A surface that mixes small greasy side chains with acidic groups and exposed backbone poses an awkward chemical problem: a binder must cover the nonpolar parts without stripping water from polar groups that it cannot pair. Such a site on the small subunit of bacterial carbon-monoxide dehydrogenase was the target for a helical minibinder of 82 residues. All structures and binding changes described here were predicted by computation, not observed in experiments.

Target sequence: MNVRFTVNGRTHRIDVEPRTSLADALRDRLGLTGTTLGCEHGVCGSCTVLVDGTAVRSCLTLAVQAEGADIRTVEGLADGDELHPLQEAFAAEHALQCGFCTPGFLMLLAGALAEEPELDRDERRLDAVLASNLCRCTGYAGIRRAAARAAERMRADGD

Starting binder sequence: MRRELKKVAMKALAEAQRLIAQGRPMSPAAEAAYEAISEILENIRRMDEAAQRREARRLLEALAPVEGYEEQVRLLEEILRQ

In silico complex, binder last:
């Protein structure tokens, strides 16, 4: 089947089998390997990408389900040399040390903060969002601090 | 309506994925909800306005009995009032 979607601002048309996952399409057909495929034994959300602004697990999304969508992966989070506020906040707060978890949490929060700019001010809501992804490398305290730092920055930048 | 319906269906897909990730067995109702979500996402570009409204009602009916889709149900109700 032929699918057409935009990934990080570039339009792609690829021919896929009906059961091809979006993760496999991004990694194997487009070479975008920043979208990691989970830990060996669990669903950790490391494959999270944005599809039309909605955070989804790309490994559980069929490529055909993303037809016509605007997809954002971790490779497209920075704007040239300018890091996304979340990338800066994760570094500043030492939020994650494992390469498998970081892309998923970055994309999860990028989508969530874009829809809910005040997310960091509702602790229960923020915790519910973060619980979507598992982190086996570090605790969530640093991720919470990074989310709050990024949210404040994003609101200031003219949201 | 096409853009709004697609957005709600994508949000519902994300919720279904979270439930799957939790390892909970899917009830027959939850499986039917997933099928309704997927049918919209795979076919939305070919739906005219009447088909979009019909499929929005079908999606609403499929999601309503399943715990977890309260936001998507509310959004679908809003779409159908237009």
């Amino acid at each position: 089947m032929n699918v057409r979607f935009t990934v990080n601002g570039r339009t792609h048309r690829i021919d896929v089998e009906p059961r091809t996952s979006l993760a496999d399409a991004l990694r194997d057909r487009l070479g975008l390997t920043g979208t990691t495929l989970g830990c060996e034994h669990g669903v950790c959300g490391s494959c999270t990408v944005l599809v039309d602004g909605t955070a989804v697990r790309s490994c559980l999304t069929l490529a055909v389900q993303a037809e016509g969508a605007d997809i954002r992966t971790v490779e497209g989070l920075a704007d040239g040399d300018e890091l996304h506020p979340l990338q800066e906040a994760f570094a500043a707060e030492h939020a994650l040390q494992c390469g498998f978890c970081t892309p998923g949490f970055l994309m999860l929060l990028a989508g969530a903060l874009a829809e809910e700019p005040e997310l960091d001010r509702d602790e229960r809501r923020l915790d519910a969002v973060l619980a979507s992804n598992l982190c086996r490398c570090t605790g969530y305290a640093g991720i919470r601090r990074a989310a709050a730092r990024a949210a404040e920055r994003m609101r200031a930048d003219g949201d | 309506m096409r853009r709004e319906l697609k957005k709600v269906a994508m949000k519902a897909l994300a919720e279904a994925q979270r439930l799957i990730a939790q390892g909970r067995p899917m009830s027959p109702a939850a499986e039917a909800a997933y099928e309704a979500i997927s049918e919209i996402l795979e076919n939305i570009r070919r739906m005219d306005e009447a088909a979009q409204r019909r499929e929005a009602r079908r999606l609403l009916e499929a999601l309503a009995p399943v715990e977890g889709y309260e936001e998507q149900v509310r959004l679908l109700e809003e779409i159908l009032r237009q």

The binder presented its first and second helices to a patch of strands, loops and short helical stretches. Each variant was built on the best design so far, the incumbent, and compared with it. Edits always refer to the binder.

It seemed that p.Leu13Ile/p.Gln17Asn/p.Leu41Asn left predicted affinity far lower. Gln17, on the first helix, had lain against the target's Arg57 and Leu60, hydrogen bonding to their backbone and to Thr61. Nearby, Leu13 had grazed target Thr61 and Gln65, and Leu41, on the second helix, had rested on Gln65. The variant had no reliable pose. Asparagine keeps the amide but shortens its reach, a plausible cost, although any of the edits could have been responsible.

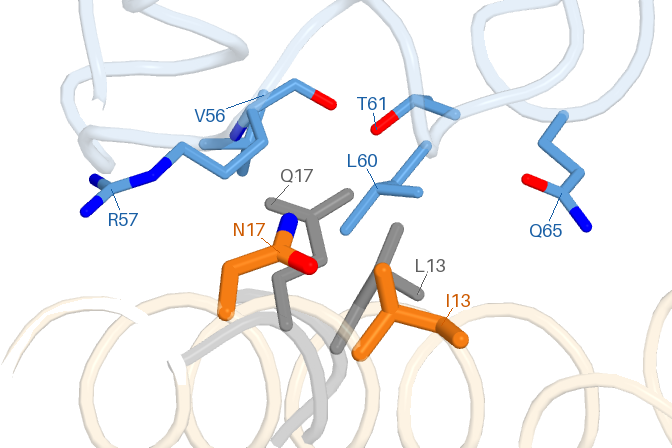
The p.Gln17Asn and p.Leu13Ile edits near target Arg57, Leu60, Thr61 and Gln65, with old side chains gray, new ones orange and target residues blue. The close-ups each come from a single predicted structure, whose polar contacts are dashed; a bond that most other predictions lack is treated as absent in the text.

With p.Lys6Ile/p.Ala14Val, the binder was expected to bind much less tightly. On the first helix, Lys6 had formed a salt bridge with target Asp52 and a hydrogen bond to the backbone of Glu67, while Ala14 had just brushed the target strand from Thr54 to Val56. No dependable arrangement emerged. Isoleucine can make neither polar interaction, and valine may have crowded the strand.

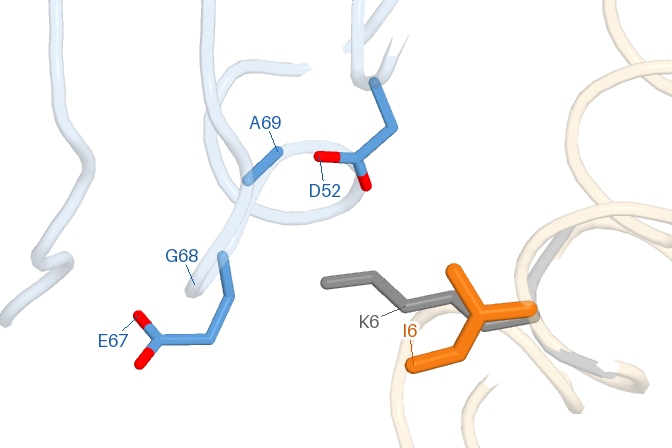
The p.Lys6Ile edit, overlaid on the earlier pose, near target Asp52 and Glu67.

Taken alone, the p.Lys7Ser/p.Leu41Phe variant was predicted to bind less tightly than the incumbent. Lys7, on the first helix, had linked the backbone of target Asp52 with the carboxylate of Glu115; the short, neutral serine held no lasting contact. Phe41 still lay against target Gln65, but the binder's Glu71 now sat near the like-charged Glu115. Losing a positive charge beside that acid was the likelier cause.

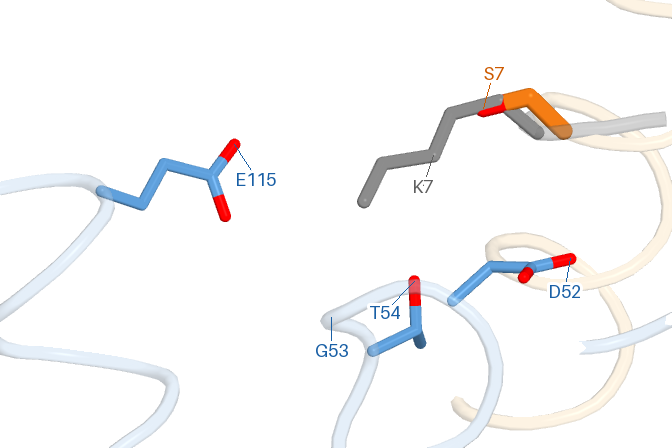
The p.Lys7Ser edit near target Asp52 and Glu115.

For p.Lys7Arg/p.Leu41Ile, computed binding went down sharply. The complex could not be placed with confidence, so neither the old links to target Asp52 and Glu115 nor the contact with Gln65 could be traced. Keeping the charge at position 7 did not protect this pair of edits. The broader guanidinium may have fitted poorly, or isoleucine, which branches next to the backbone, may have unsettled the second helix.

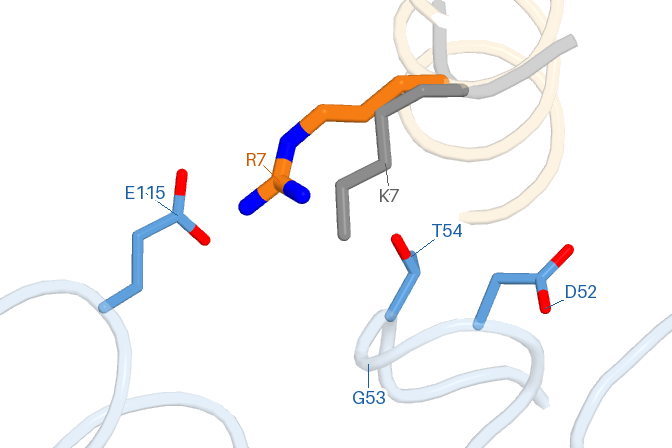
The p.Lys7Arg edit near target Asp52 and Glu115.

Incorporating p.Ala14Ser/p.Leu41Met was predicted to reduce affinity greatly. Serine added a hydroxyl where alanine had skimmed target Thr54, Ala55 and Val56, and methionine put a more flexible chain in place of the leucine on Gln65. No convincing pose remained, and the old contacts did not explain so large a loss from such modest edits.

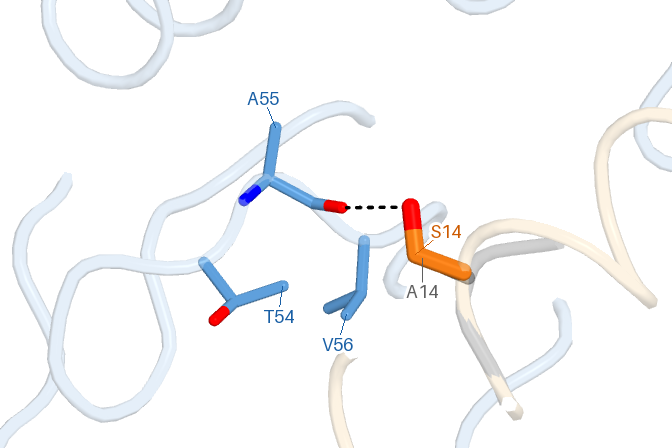
The p.Ala14Ser edit beside target Thr54, Ala55 and Val56.

It appeared that p.Lys6Trp/p.Ile20Leu left modelled affinity lower. The pose was again uncertain. Ile20, on the first helix, had only grazed target Leu60, so suspicion fell mainly on tryptophan, a rigid, neutral ring system replacing the flexible lysine that had reached both Asp52 and the Glu67 backbone.

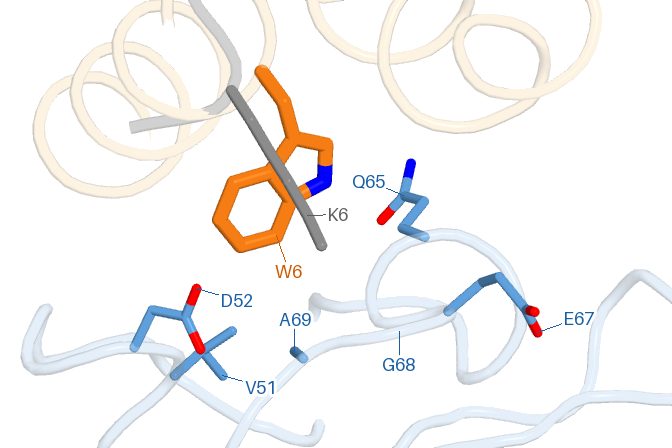
The p.Lys6Trp edit near target Asp52, Gln65 and Glu67.

With p.Arg45Met/p.Glu55Asp, the binder was expected to bind more tightly. Arg45, on the second helix, had both leaned on target Glu67 and formed a salt bridge with it; methionine kept only the side-by-side contact. Position 55, on the third helix, had no lasting target contact before or after. An exposed salt bridge can be worth little because water competes for both partners, but the contacts alone did not account for the gain. Both edits passed into the new incumbent.

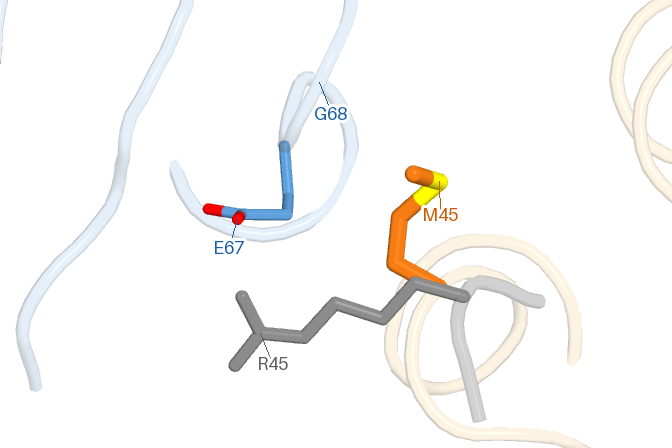
The p.Arg45Met edit beside target Glu67 and Gly68.

The p.Ala14Pro/p.Leu41Phe variant, on its own, was predicted to bind far less tightly than the incumbent, and it lacked a trustworthy pose. Phenylalanine at 41 had earlier been compatible with contact to target Gln65, which pointed toward proline. Lacking a backbone NH, proline probably disrupted the first helix just where it passed the target's strand at Thr54 to Val56.

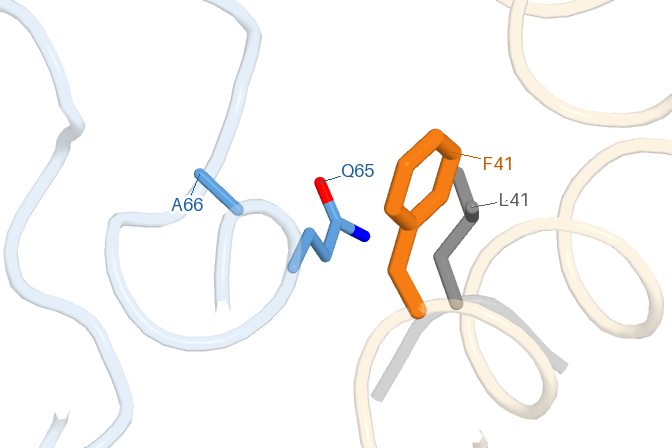
The p.Leu41Phe edit, overlaid on the earlier pose, beside target Gln65 and Ala66.

In the case of p.Lys11Asn/p.Gln17His/p.Ala21Phe, computed binding fell steeply. All lay on the first helix. In the incumbent, Lys11 only brushed target Thr54 and Glu115, Gln17 made its hydrogen bonds to Arg57, Leu60 and Thr61, and Ala21 sat against the loop residue Val43. No pose could be trusted afterward. Histidine may have missed the amide's partners, and phenylalanine may have been too large beside the loop.

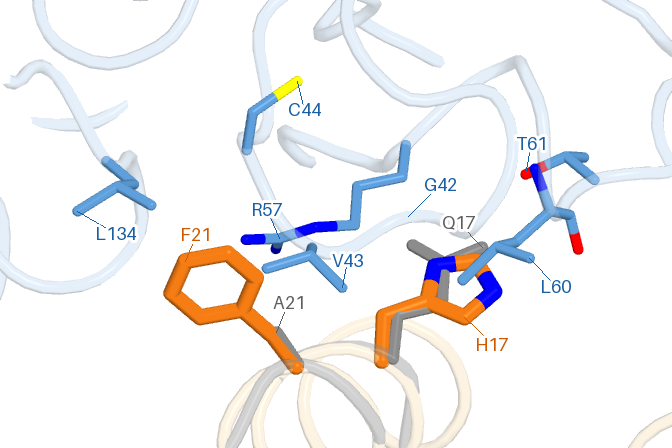
The p.Gln17His and p.Ala21Phe edits, overlaid on the earlier pose, near target Val43, Arg57, Leu60 and Thr61.

Introducing p.Lys11Arg/p.Glu42Arg was predicted to reduce affinity. Yet Arg11 turned a glancing contact into a salt bridge with target Glu115, and Arg42, on the second helix, settled on Val64, where glutamate had only skimmed Leu62, Val64 and Gln65. These apparent gains did not explain the loss. Closer contact need not repay the cost of immobilizing long side chains and partly removing their charges from water.

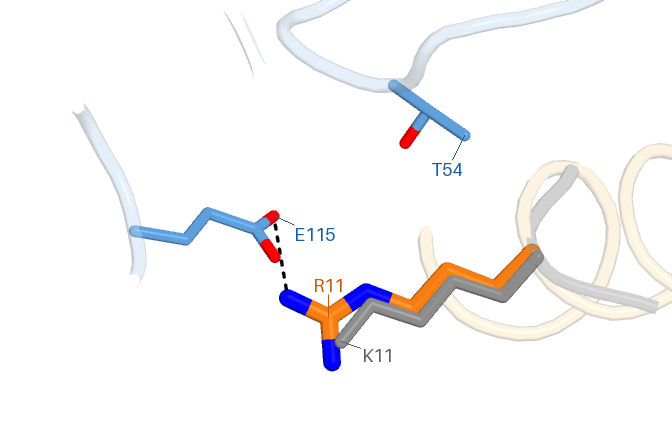
The p.Lys11Arg edit near target Thr54 and Glu115.

It seemed that p.Leu19Ile/p.Glu42Tyr/p.Ala51Glu left predicted affinity higher. Tyr42 spread across the target's Met1, Leu62 and Val64, a nonpolar patch that glutamate had scarcely used, and the backbone of binder Ser38 gained a hydrogen bond to target Gln65. Positions 19 and 51, on the first and third helices, made no sustained target contact in either form. An aromatic face against greasy side chains was the most plausible source of the improvement, though it was not tested separately. This variant became the incumbent.

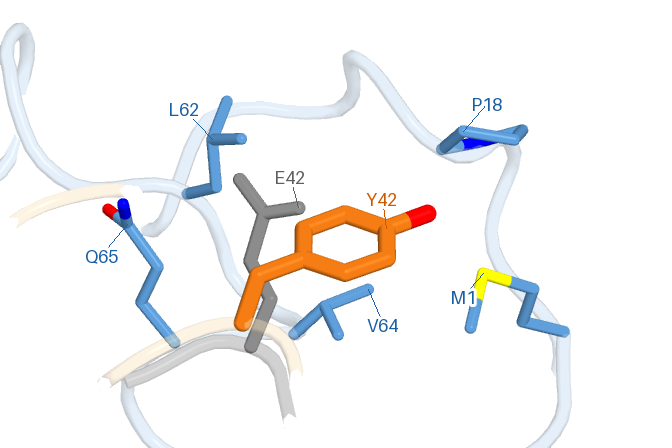
The p.Glu42Tyr edit among target Met1, Pro18, Leu62 and Val64.

With p.Leu13Met/p.Ile20Leu/p.Tyr42Phe, the binder was expected to bind about as tightly as before. Phe42 kept the tyrosine's partners and added target Pro18. Met13 gave up the leucine's contact with target Thr61 and merely brushed Gln65, while position 20 stayed at the fringe of Leu60. The ring at 42 thus seemed to matter more than its hydroxyl, though small gains and losses may have cancelled. The incumbent was retained.

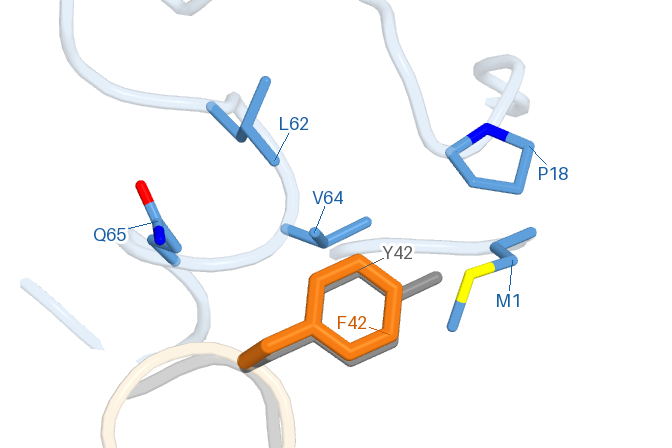
The p.Tyr42Phe edit among target Met1, Pro18, Leu62 and Val64.

Taken alone, the p.Ala21Val/p.Tyr34Ser variant was predicted to bind much less tightly than the incumbent. Val21 pressed against target Gly42, Val43 and Arg57, which alanine had only grazed, and Ser34, on the second helix, lost the tyrosine's light touch on Leu60. Elsewhere, binder Tyr42 left target Leu62, Ser38 exchanged its backbone hydrogen bond to Gln65 for one from its side chain, and Met45 reached Gly68. These distant changes suggested that the binder had shifted, perhaps levered by valine or loosened by the loss of tyrosine.

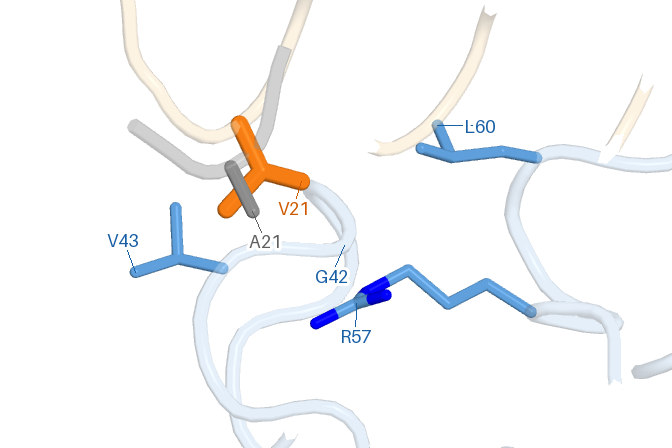
The p.Ala21Val edit beside target Gly42, Val43 and Arg57.

For p.Gln17Lys/p.Leu41Met, modelled binding dropped a long way, and no reliable pose was found. Glutamine both donates and accepts hydrogen bonds, as suited the target's backbone at Arg57 and Leu60; lysine only donates, and would bring a positive charge near Arg57. Methionine's replacement of the leucine on target Gln65 had also featured in an earlier large loss, so the blame could not be assigned.

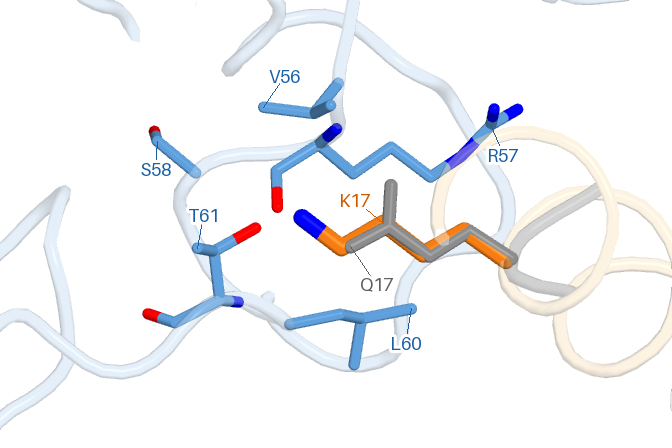
The p.Gln17Lys edit, overlaid on the earlier pose, near target Arg57, Leu60 and Thr61.

Incorporating p.Tyr34Phe/p.Ser38Glu was expected to reduce affinity severely. Tyr34 had made only faint contact with target Leu60, whereas Ser38 had come close enough to Gln65 to hydrogen bond through its own backbone. The variant's pose was unresolved, but so close an approach may have left little room for a longer, charged side chain.

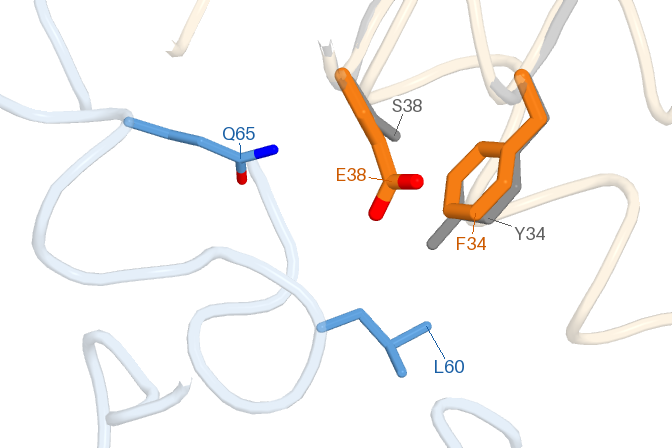
The p.Ser38Glu and p.Tyr34Phe edits near target Leu60 and Gln65.

It appeared that p.Lys6Gln/p.Arg18His left computed affinity higher. Gln6 kept the hydrogen bond to the backbone of target Glu67 but surrendered the salt bridge with Asp52. The binder's Arg3 took up that bridge, and Lys7 lay against Asp52. His18, on the first helix, only brushed target Arg57 and Ser132, where arginine had rested on Ser132. Binder Met10 lost its contact with target Thr54, and Glu71 approached the like-charged Glu115. A neutral donor at 6, with a neighbor supplying the charge, may have suited these loops better, though neither edit was isolated. Both were carried into the new incumbent.

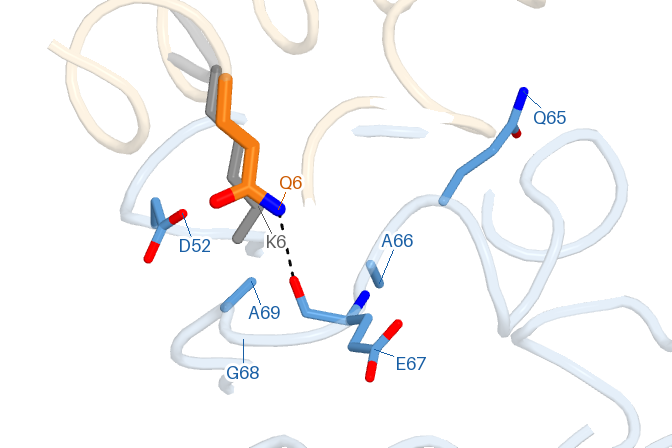
The p.Lys6Gln edit near target Asp52 and Glu67.

With p.Gln6Arg/p.Ala14Ile/p.Leu41Tyr, the binder was expected to bind far less tightly. No credible pose survived. Arginine could in principle have kept glutamine's hydrogen bond to the target's Glu67 backbone, but each edit added bulk, including isoleucine facing target Thr54 to Val56 and tyrosine facing Gln65. Crowding was a reasonable guess.

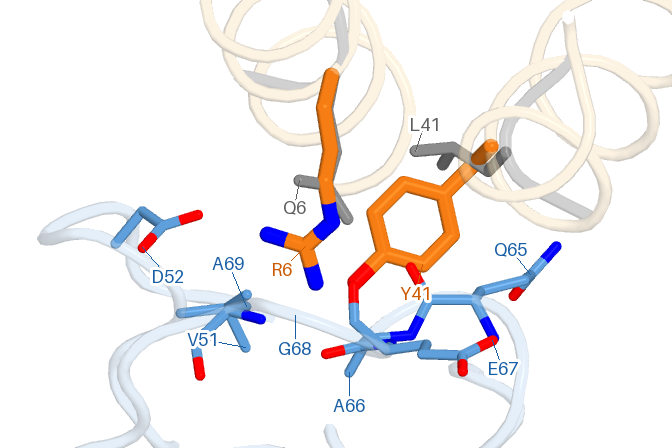
The p.Leu41Tyr and p.Gln6Arg edits, overlaid on the earlier pose, near target Asp52, Gln65 and Glu67.

Considered by itself, the p.Met10Phe/p.Tyr42Leu variant was predicted to bind less tightly than the incumbent. Met10, on the first helix, had nestled against target Val51 and Val56; phenylalanine kept Val51 but exchanged Val56 for Gln65 and Ala66. Leu42 touched target Gln65 and abandoned Met1, Leu62 and Val64. Both edits traded nonpolar partners for a more polar surface, which probably explained the decline.

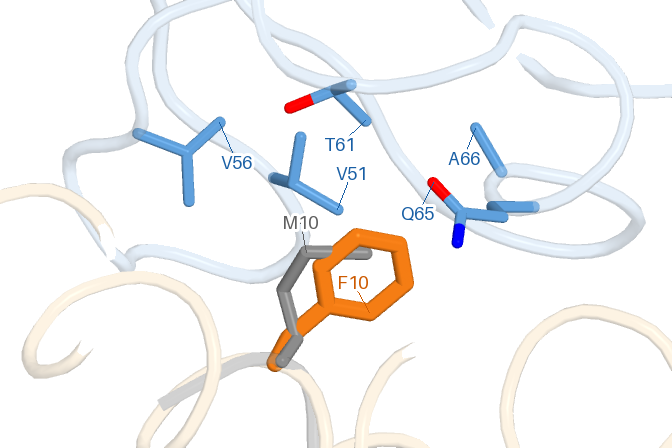
The p.Met10Phe edit among target Val51, Val56, Gln65 and Ala66.

The best design overall was therefore p.Lys6Gln/p.Arg18His/p.Leu19Ile/p.Glu42Tyr/p.Arg45Met/p.Ala51Glu/p.Glu55Asp. It was predicted to bind far better than the starting design, with a confidently modelled interface.

Final binder sequence: MRRELQKVAMKALAEAQHIIAQGRPMSPAAEAAYEAISEILYNIMRMDEAEQRRDARRLLEALAPVEGYEEQVRLLEEILRQ

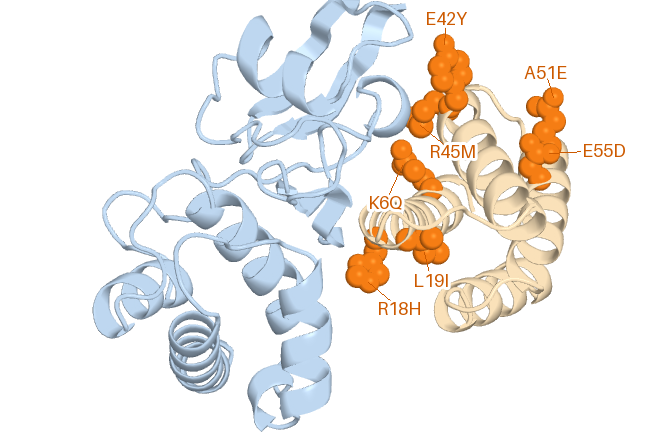
The final complex, with the target pale blue, the binder pale orange and side chains that differ from the start as orange spheres.

On the binder's first helix, the predictions favored glutamine at 17 for the target's Arg57, Leu60 and Thr61, a flexible methionine at 10 for Val51 and Val56, and leucine at 13 against Thr61. They also favored glutamine at 6 for the Glu67 backbone, with Arg3, Lys7 and Lys11 providing positive charge toward target Asp52 and Glu115. On the second helix, they favored an aromatic ring at 42 over the target's Met1, Leu62 and Val64, a small serine at 38 and leucine at 41 beside Gln65, and methionine at 45 along Glu67.

The predictions argued against replacing the binder's Gln17, Leu41, Lys7 or the alanines at 14 and 21, and against a bulky nonpolar residue at 6, a charge at 38 or 42, or a ring at 10. Because edits always came in combination, each of these preferences remained an inference. Overall, the modelled site favored covered nonpolar patches and well-matched backbone hydrogen bonds, and an added salt bridge was no assurance of a gain.